The target is a transcriptional regulator from Brevundimonas with an XRE-family helix-turn-helix domain, a fold commonly used to bind DNA. The sequence used here may represent only part of the protein.

Target sequence: MNVYIGARIREERMASGLTQSRLGAAIGVTFQQIQKYERAASRVSVSTMVRIADALKLPIVAFLPPQTFRPVSEEDDRDVRERRELLKAFQKTPPARRGLLLALAREFASDGARAPDM

Starting binder sequence: SEEAAERVKNAYYELAEVFLDIYYDFMERGGEGEGAEETREILSAMFDMLLALQALYEEMERELAAQ

The predicted pose of the binder on its target:
């Protein structure tokens, strides 16, 4: 049983200050049907999701599972991993030596337009 | 135009229907098994397309309302 969409409906309904009864009235169903949607006991069709979204003044994508169900691209994943590795190395570097890391990074970013590197 | 905005809205809802069909079937199987990673990649790509269509539709609606 998938619970993501139902949990989103409940969260946004409560944030809007609506009871299940009032949301049901707004979209033409009983509060018991709203309970079923929120507990993922019934699938939510697109037409029903549109009505719920309109009643809550949100786009329907607000109720769909976000990027948490997809891997990042391999290129994006490598970039994130490399940034995390660099941050870990920086945090482990004694503060007195962090200037050397920054100087090297600036040199590579500037493409060597600066004074002699030795 | 109003016609172009309506076509984008229809495409958005049709894509959402396909997304939900795949999503519900996938989650009823526990979101695991052979091919699960490929299915997650497909759902993720469809979600990105839904976000793009929603943004486009909202922009088109804003421009129409400004007239």

The site combined a hydrophobic patch (target I5, V46, M49, V50, I60, V61, L64 and P65) with polar neighbors, including target N2 and R43. The binder, a 67-residue miniprotein, covered it with two helices. All structures and effects on binding described here were computed, and none has been tested experimentally. Each mutant was ranked against the parent sequence, meaning the best design up to that point.

The first mutant was Y24N/E28D, in the binder's first helix. Y24 had rested against target I5 and R43 and hydrogen-bonded to the backbone of target V44, while E28 had formed a salt bridge with target R43. The mutant ranked far lower, and no reliable complex could be modeled. Both replacements kept a polar group but shortened its reach, which may have put those partners out of range.

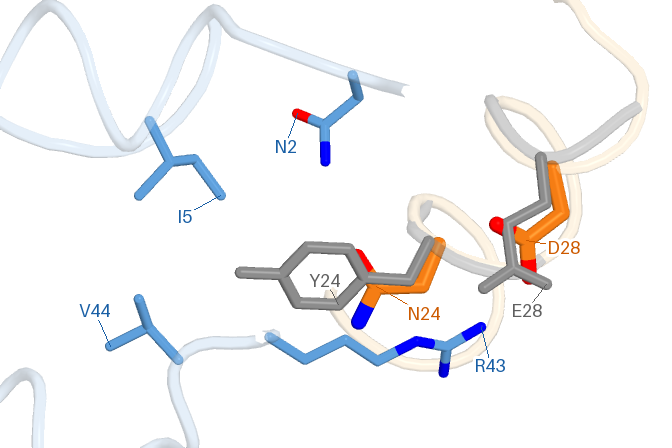
Y24N/E28D laid onto the earlier pose near target I5, R43 and V44, with old side chains in gray, new ones in orange and target residues in blue. Throughout, dashed lines are the polar contacts of just the one model drawn; only those that persist from model to model count as bonds in the text.

L20I/Y24K changed the same tyrosine along with binder L20, which had nestled among target V46, M49 and L64. It too ranked far lower, without a dependable pose. Isoleucine branches closer to the backbone than leucine and may have fitted poorly, while lysine would have replaced a ring with a positive charge beside target R43. Either could explain the loss.

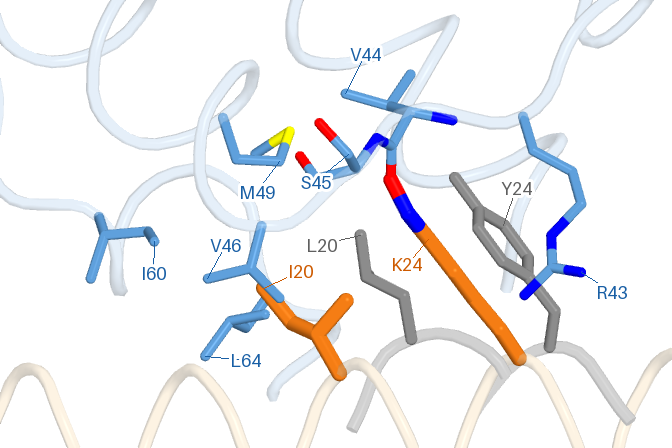
L20I/Y24K with target R43, V44, V46, M49 and L64.

In Y23W/L50I, the binder's tyrosine had hydrogen-bonded to target N2 and lain against N2, I5 and P65, and its second-helix leucine had only grazed target V61 and L64. This mutant ranked higher and became the parent sequence. W23 gave up the hydrogen bond but kept the packing and extended it to target Y4, and I50 settled against target L64, although binder L20 lost touch with target V46. A broader ring and a snugger aliphatic contact plausibly helped, but their contributions could not be separated.

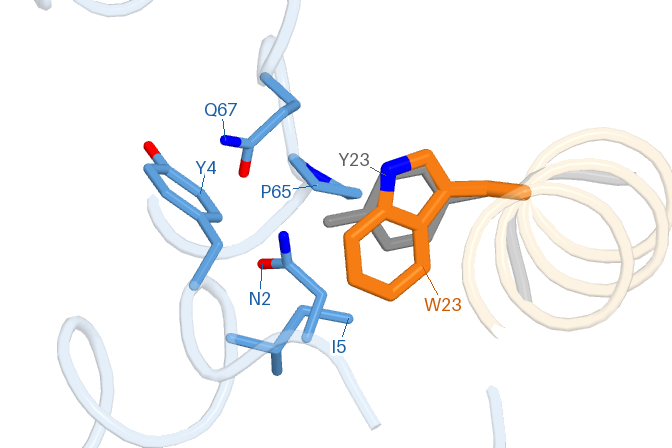
Y23W near target N2, Y4, I5 and P65, with the old binder laid onto the new pose.

Y24D/F47L altered a ring on each helix. Binder Y24 now touched target M1 as well as its earlier partners, and F47 lay on target L64 and P66. The result ranked far lower and could not be placed with confidence. Aspartate might seem a good match for target R43, but it lacks tyrosine's length and nonpolar surface, and leucine would have offered the target loop less area than phenylalanine.

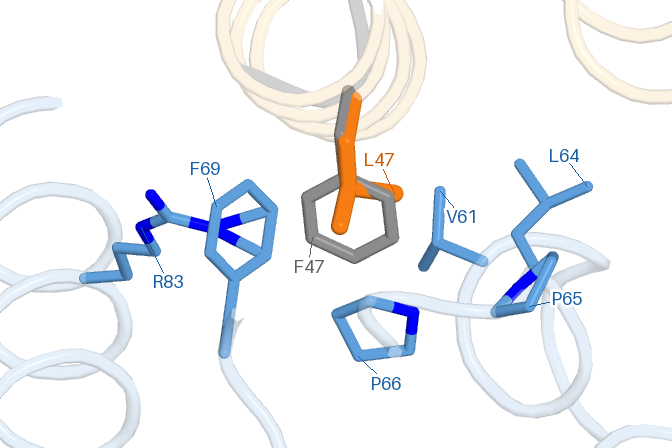
F47L laid onto the earlier pose, beside target L64, P65 and P66.

Y24F/E63N removed the hydroxyl from that same tyrosine and replaced a second-helix glutamate that had no stable target contact. The ranking was again far lower, with no trustworthy pose. Since E63 was not engaged, the likelier cause was loss of the hydrogen bond to the target V44 backbone. A ring alone seemed insufficient, though an indirect effect of E63N could not be excluded.

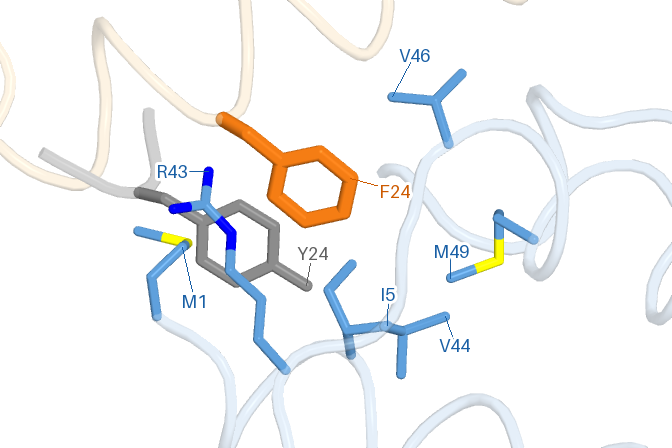
Y24F with target M1, I5, R43 and V44.

Next came W23I/D48W. Binder W23 had covered target N2, Y4, I5 and P65, whereas D48, in the second helix, had no lasting partner. The pair ranked far below the parent sequence and gave no convincing complex. Isoleucine probably could not span the surface that the flat indole had covered, and the bulky new W48 may have caused trouble of its own.

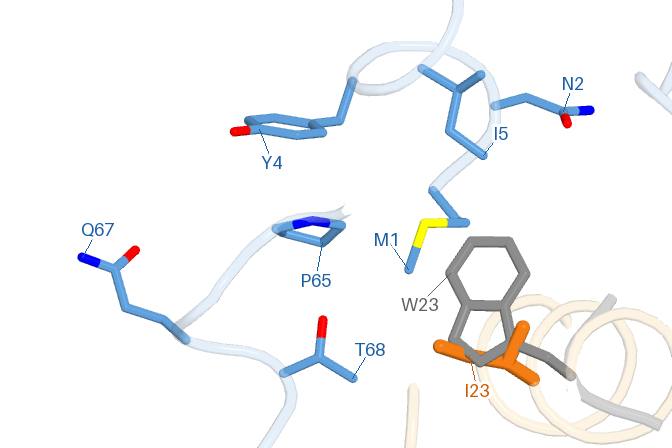
W23I with target N2, Y4, I5 and P65.

Y12L/E34P replaced a first-helix tyrosine that touched target I60 and a glutamate in the binder's connecting loop that made no steady contact. It ranked higher, and both substitutions were carried forward. Neither new residue engaged the target consistently, though binder R40 gained a contact with target F69. The contacts did not clearly explain the gain. Proline may have stiffened the loop, or leucine may have favored the helix.

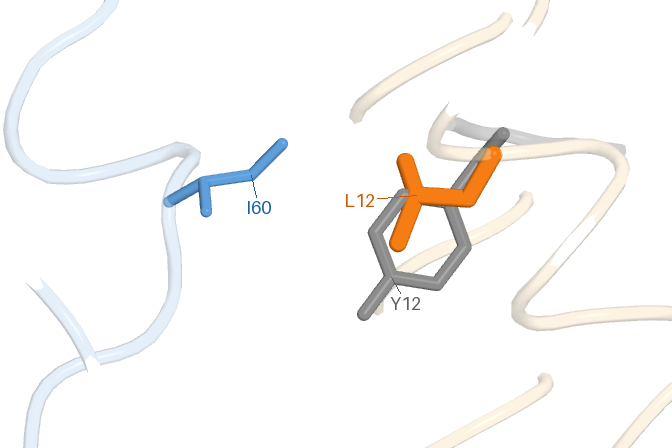
Y12L beside target I60.

L20M/E41R paired a change at binder L20, then resting on target M49 and L64, with a charge reversal at E41, a second-helix residue without a regular partner. This mutant ranked lower. M20 kept the leucine's contacts and also reached target I5 and V46, while R41 stayed unengaged. Binder A16 picked up target V46, but Y24 lost target I5. The longer methionine may have crowded the tyrosine, so touching more of the target was not necessarily a benefit.

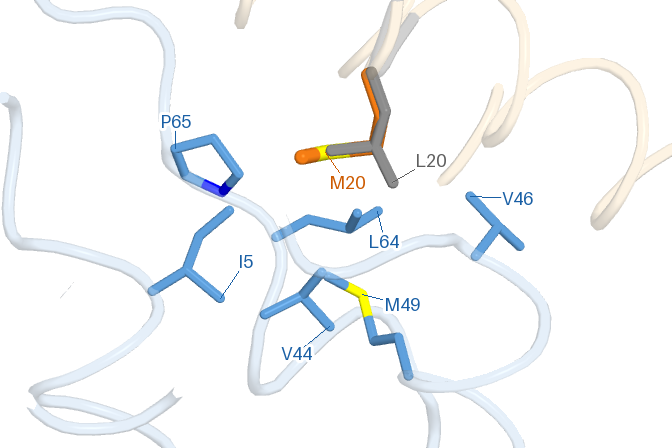
L20M among target I5, V46, M49 and L64, with the old binder laid onto the new pose.

In E28L/Q54K, binder E28 had supplied a salt bridge to target R43, and Q54, in the second helix, had leaned on target P59 and V61. The mutant ranked far lower, and its position on the target was uncertain. Leucine cannot pair with arginine's charge, and lysine would have brought a charge to a nonpolar surface, so both were plausible liabilities.

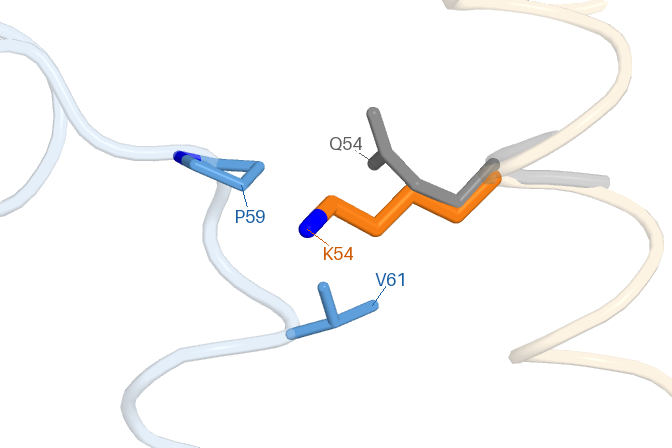
Q54K laid onto the earlier pose, next to target P59 and V61.

L20H/D21T changed the leucine lying on target M49 and L64 together with its binder neighbor D21, which had no persistent contact. It ranked far lower, with no credible binding pose. A polar, rigid histidine was probably ill suited to this hydrophobic patch, and threonine may also have weakened the helix.

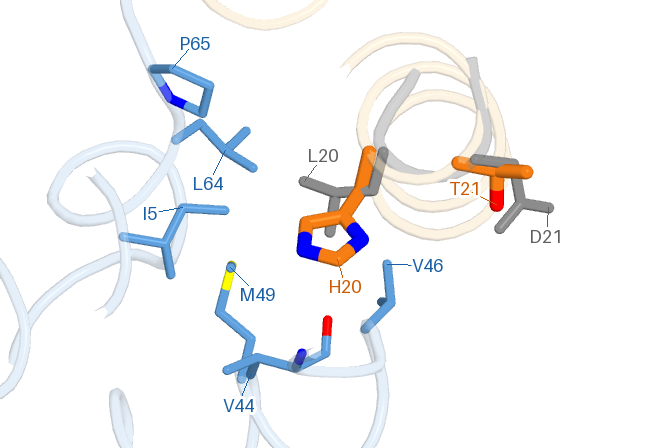
L20H/D21T laid onto the earlier pose, near target V46, M49 and L64.

M27E/E41R combined a change at binder M27, which had touched target N2, with the charge reversal at the unengaged E41. This combination ranked higher and became the parent sequence. In a shifted pose, E27 still lay against target N2 and now hydrogen-bonded to it, as a carboxylate can with an amide. R41 only brushed target F69, D79 and R81. Binder S44 gained a hydrogen bond to the target F69 backbone, while W23 lost target Y4. The new hydrogen bonds offered a reasonable explanation, but neither substitution was tested alone.

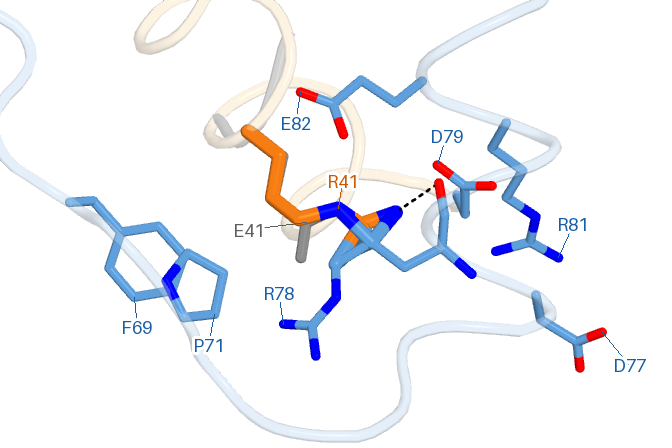
E41R near target F69, D79 and R81, with the old binder laid onto the new pose.

R41E/Q54N reversed the lightly engaged arginine and shortened binder Q54, which now touched target V61. It ranked about level with the parent sequence, which was retained. The pose moved, E41 packed against target F69, and N54 kept the contact with target V61. Unless the two effects canceled, position 41 did not need a positive charge and position 54 tolerated a smaller amide.

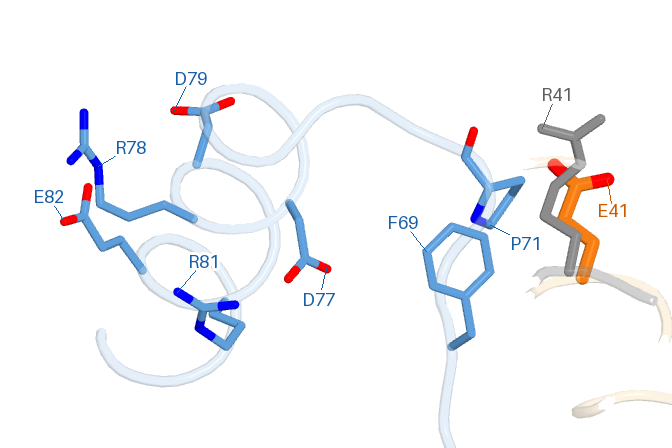
R41E near target F69, D79 and R81.

L20Q/M49I replaced binder L20, still on target M49 and L64, and the binder's own M49, which met target L86 from the second helix. The mutant ranked far lower and yielded no reliable pose. Glutamine would have buried a polar amide among hydrophobic side chains, and the shorter, branched isoleucine may have failed to reach target L86.

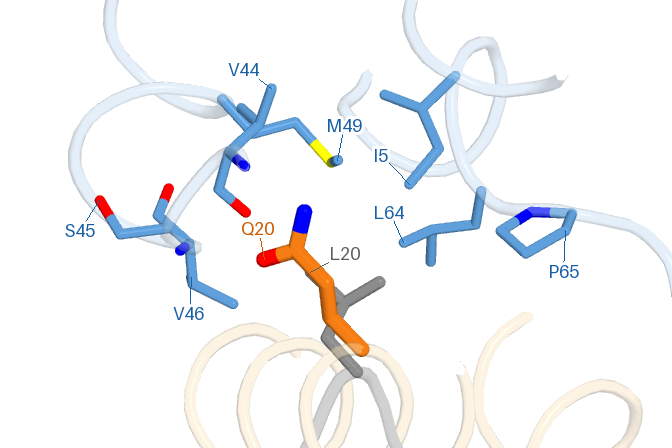
L20Q laid onto the earlier pose, among target V46, M49 and L64.

R41E/Q54R again changed the arginine near target F69 and the glutamine on target V61. It ranked far lower. E41 had no steady partner, and R54 lay across target P59 and V61. As the pose shifted, binder W23 traded target I5 for F69, Y24 traded target M1 for N2, and F19 lost target Q67. This mutant differed from R41E/Q54N only at position 54, which singled out the arginine there. Like lysine, it may have been too long or too charged for that nonpolar spot.

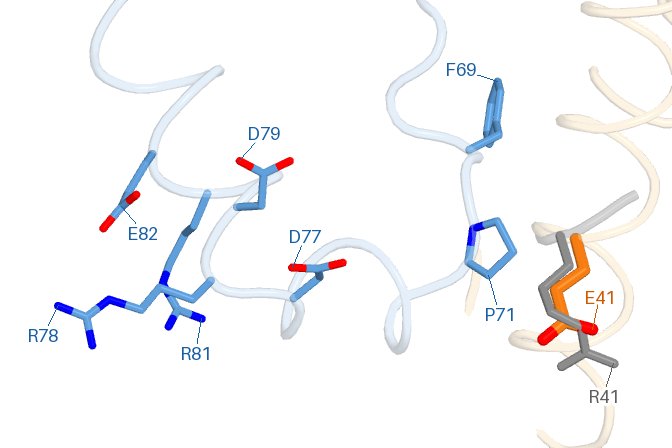
R41E with target F69, D79 and R81.

R41E/F47H joined the same reversal to a change at binder F47, which by then spanned target L64, P65, P66 and Q67. The ranking fell far below that of the parent sequence. H47 retained only target P66 and Q67, and E41 made no stable contact. The binder moved, losing the hydrogen bonds from E27 and S44 and the contact between Y24 and target M1. Because R41E had been tolerated alongside Q54N, the smaller, more polar ring was the likelier cause.

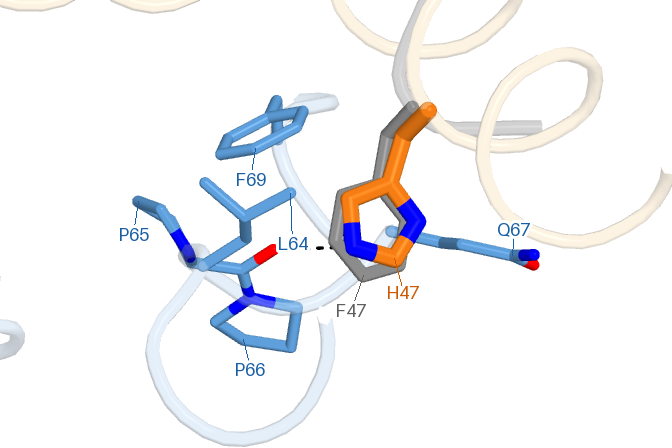
F47H against target L64, P65, P66 and Q67.

E14A/L20A trimmed two first-helix side chains: E14, which had just reached target R97, and L20, on target M49 and L64. This mutant ranked far lower. A14 had no regular contact, and A20 merely skimmed target V46. In the altered pose, binder A16 met target V46 and Q54 met target P59, but Y24 left target M1 and E27 lost its hydrogen bond. Alanine probably left unfilled the space that leucine had occupied.

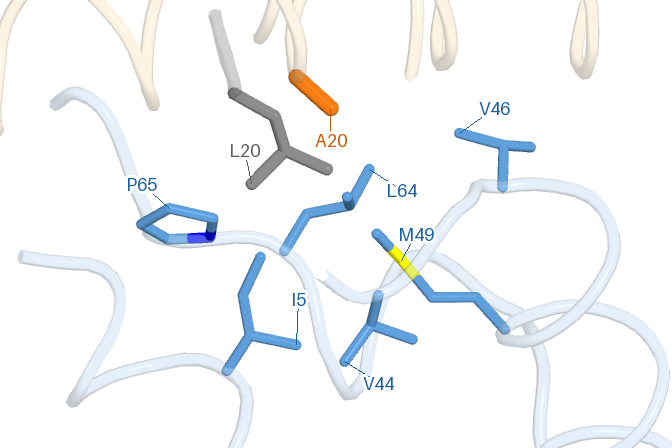
L20A with target V46, M49 and L64.

In W23L/E28Y, binder W23 had packed against target N2, I5 and P65, and E28 had paired with target R43. The outcome was a far lower ranking. The pose changed, with L23 touching target M1, P65 and Q67 and Y28 finding no steady partner. Binder Q54 gained target P59, but F19 lost target L64 and P65, and L20 lost target M49. Removing both the large ring and the salt bridge apparently unseated the first helix.

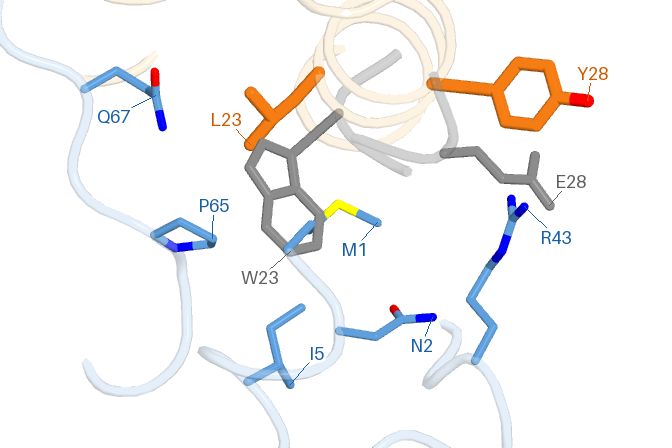
W23L/E28Y with target N2, I5, R43 and P65.

The best design overall carried Y12L/Y23W/M27E/E34P/E41R/L50I. It ranked far higher than the starting binder, and its interface was predicted with confidence.

Final binder sequence: SEEAAERVKNALYELAEVFLDIWYDFEERGGEGPGAEETRRILSAMFDMILALQALYEEMERELAAQ

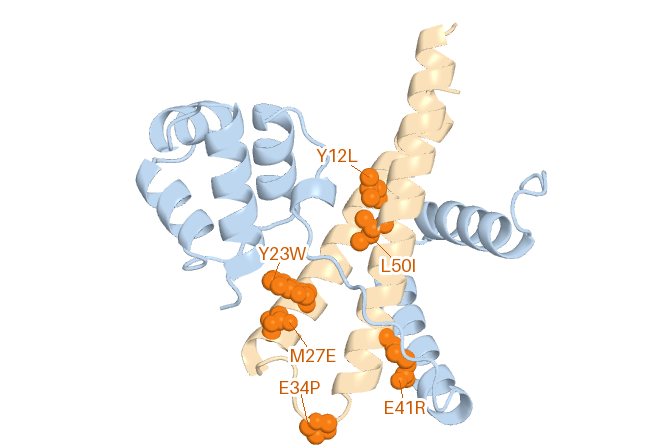
The final complex, with the target in pale blue, the binder in pale orange and side chains that differ from the start as orange spheres.

The predictions favored a closely fitted hydrophobic center bordered by specific polar contacts, although paired substitutions left most individual effects inferred. On the binder's first helix, they favored leucine at 20 against target M49 and L64, a large aromatic at 23 over target I5 and P65, and tyrosine at 24, able both to pack and to hydrogen-bond to the target V44 backbone. Around these, the best model placed glutamate at 27 against target N2 and acidic residues at 25 and 28 against target R43. On the second helix, the preference was for phenylalanine at 47 along target L64 to Q67, with isoleucine at 50 beside target L64 and a neutral amide at 54 against target V61. Binder position 41 accepted either charge, and position 12 did not need its ring. The models argued against polar, smaller or differently shaped residues at 20, aliphatic residues at 23, any tested replacement of Y24, E28 or F47, and long, positively charged side chains at 54.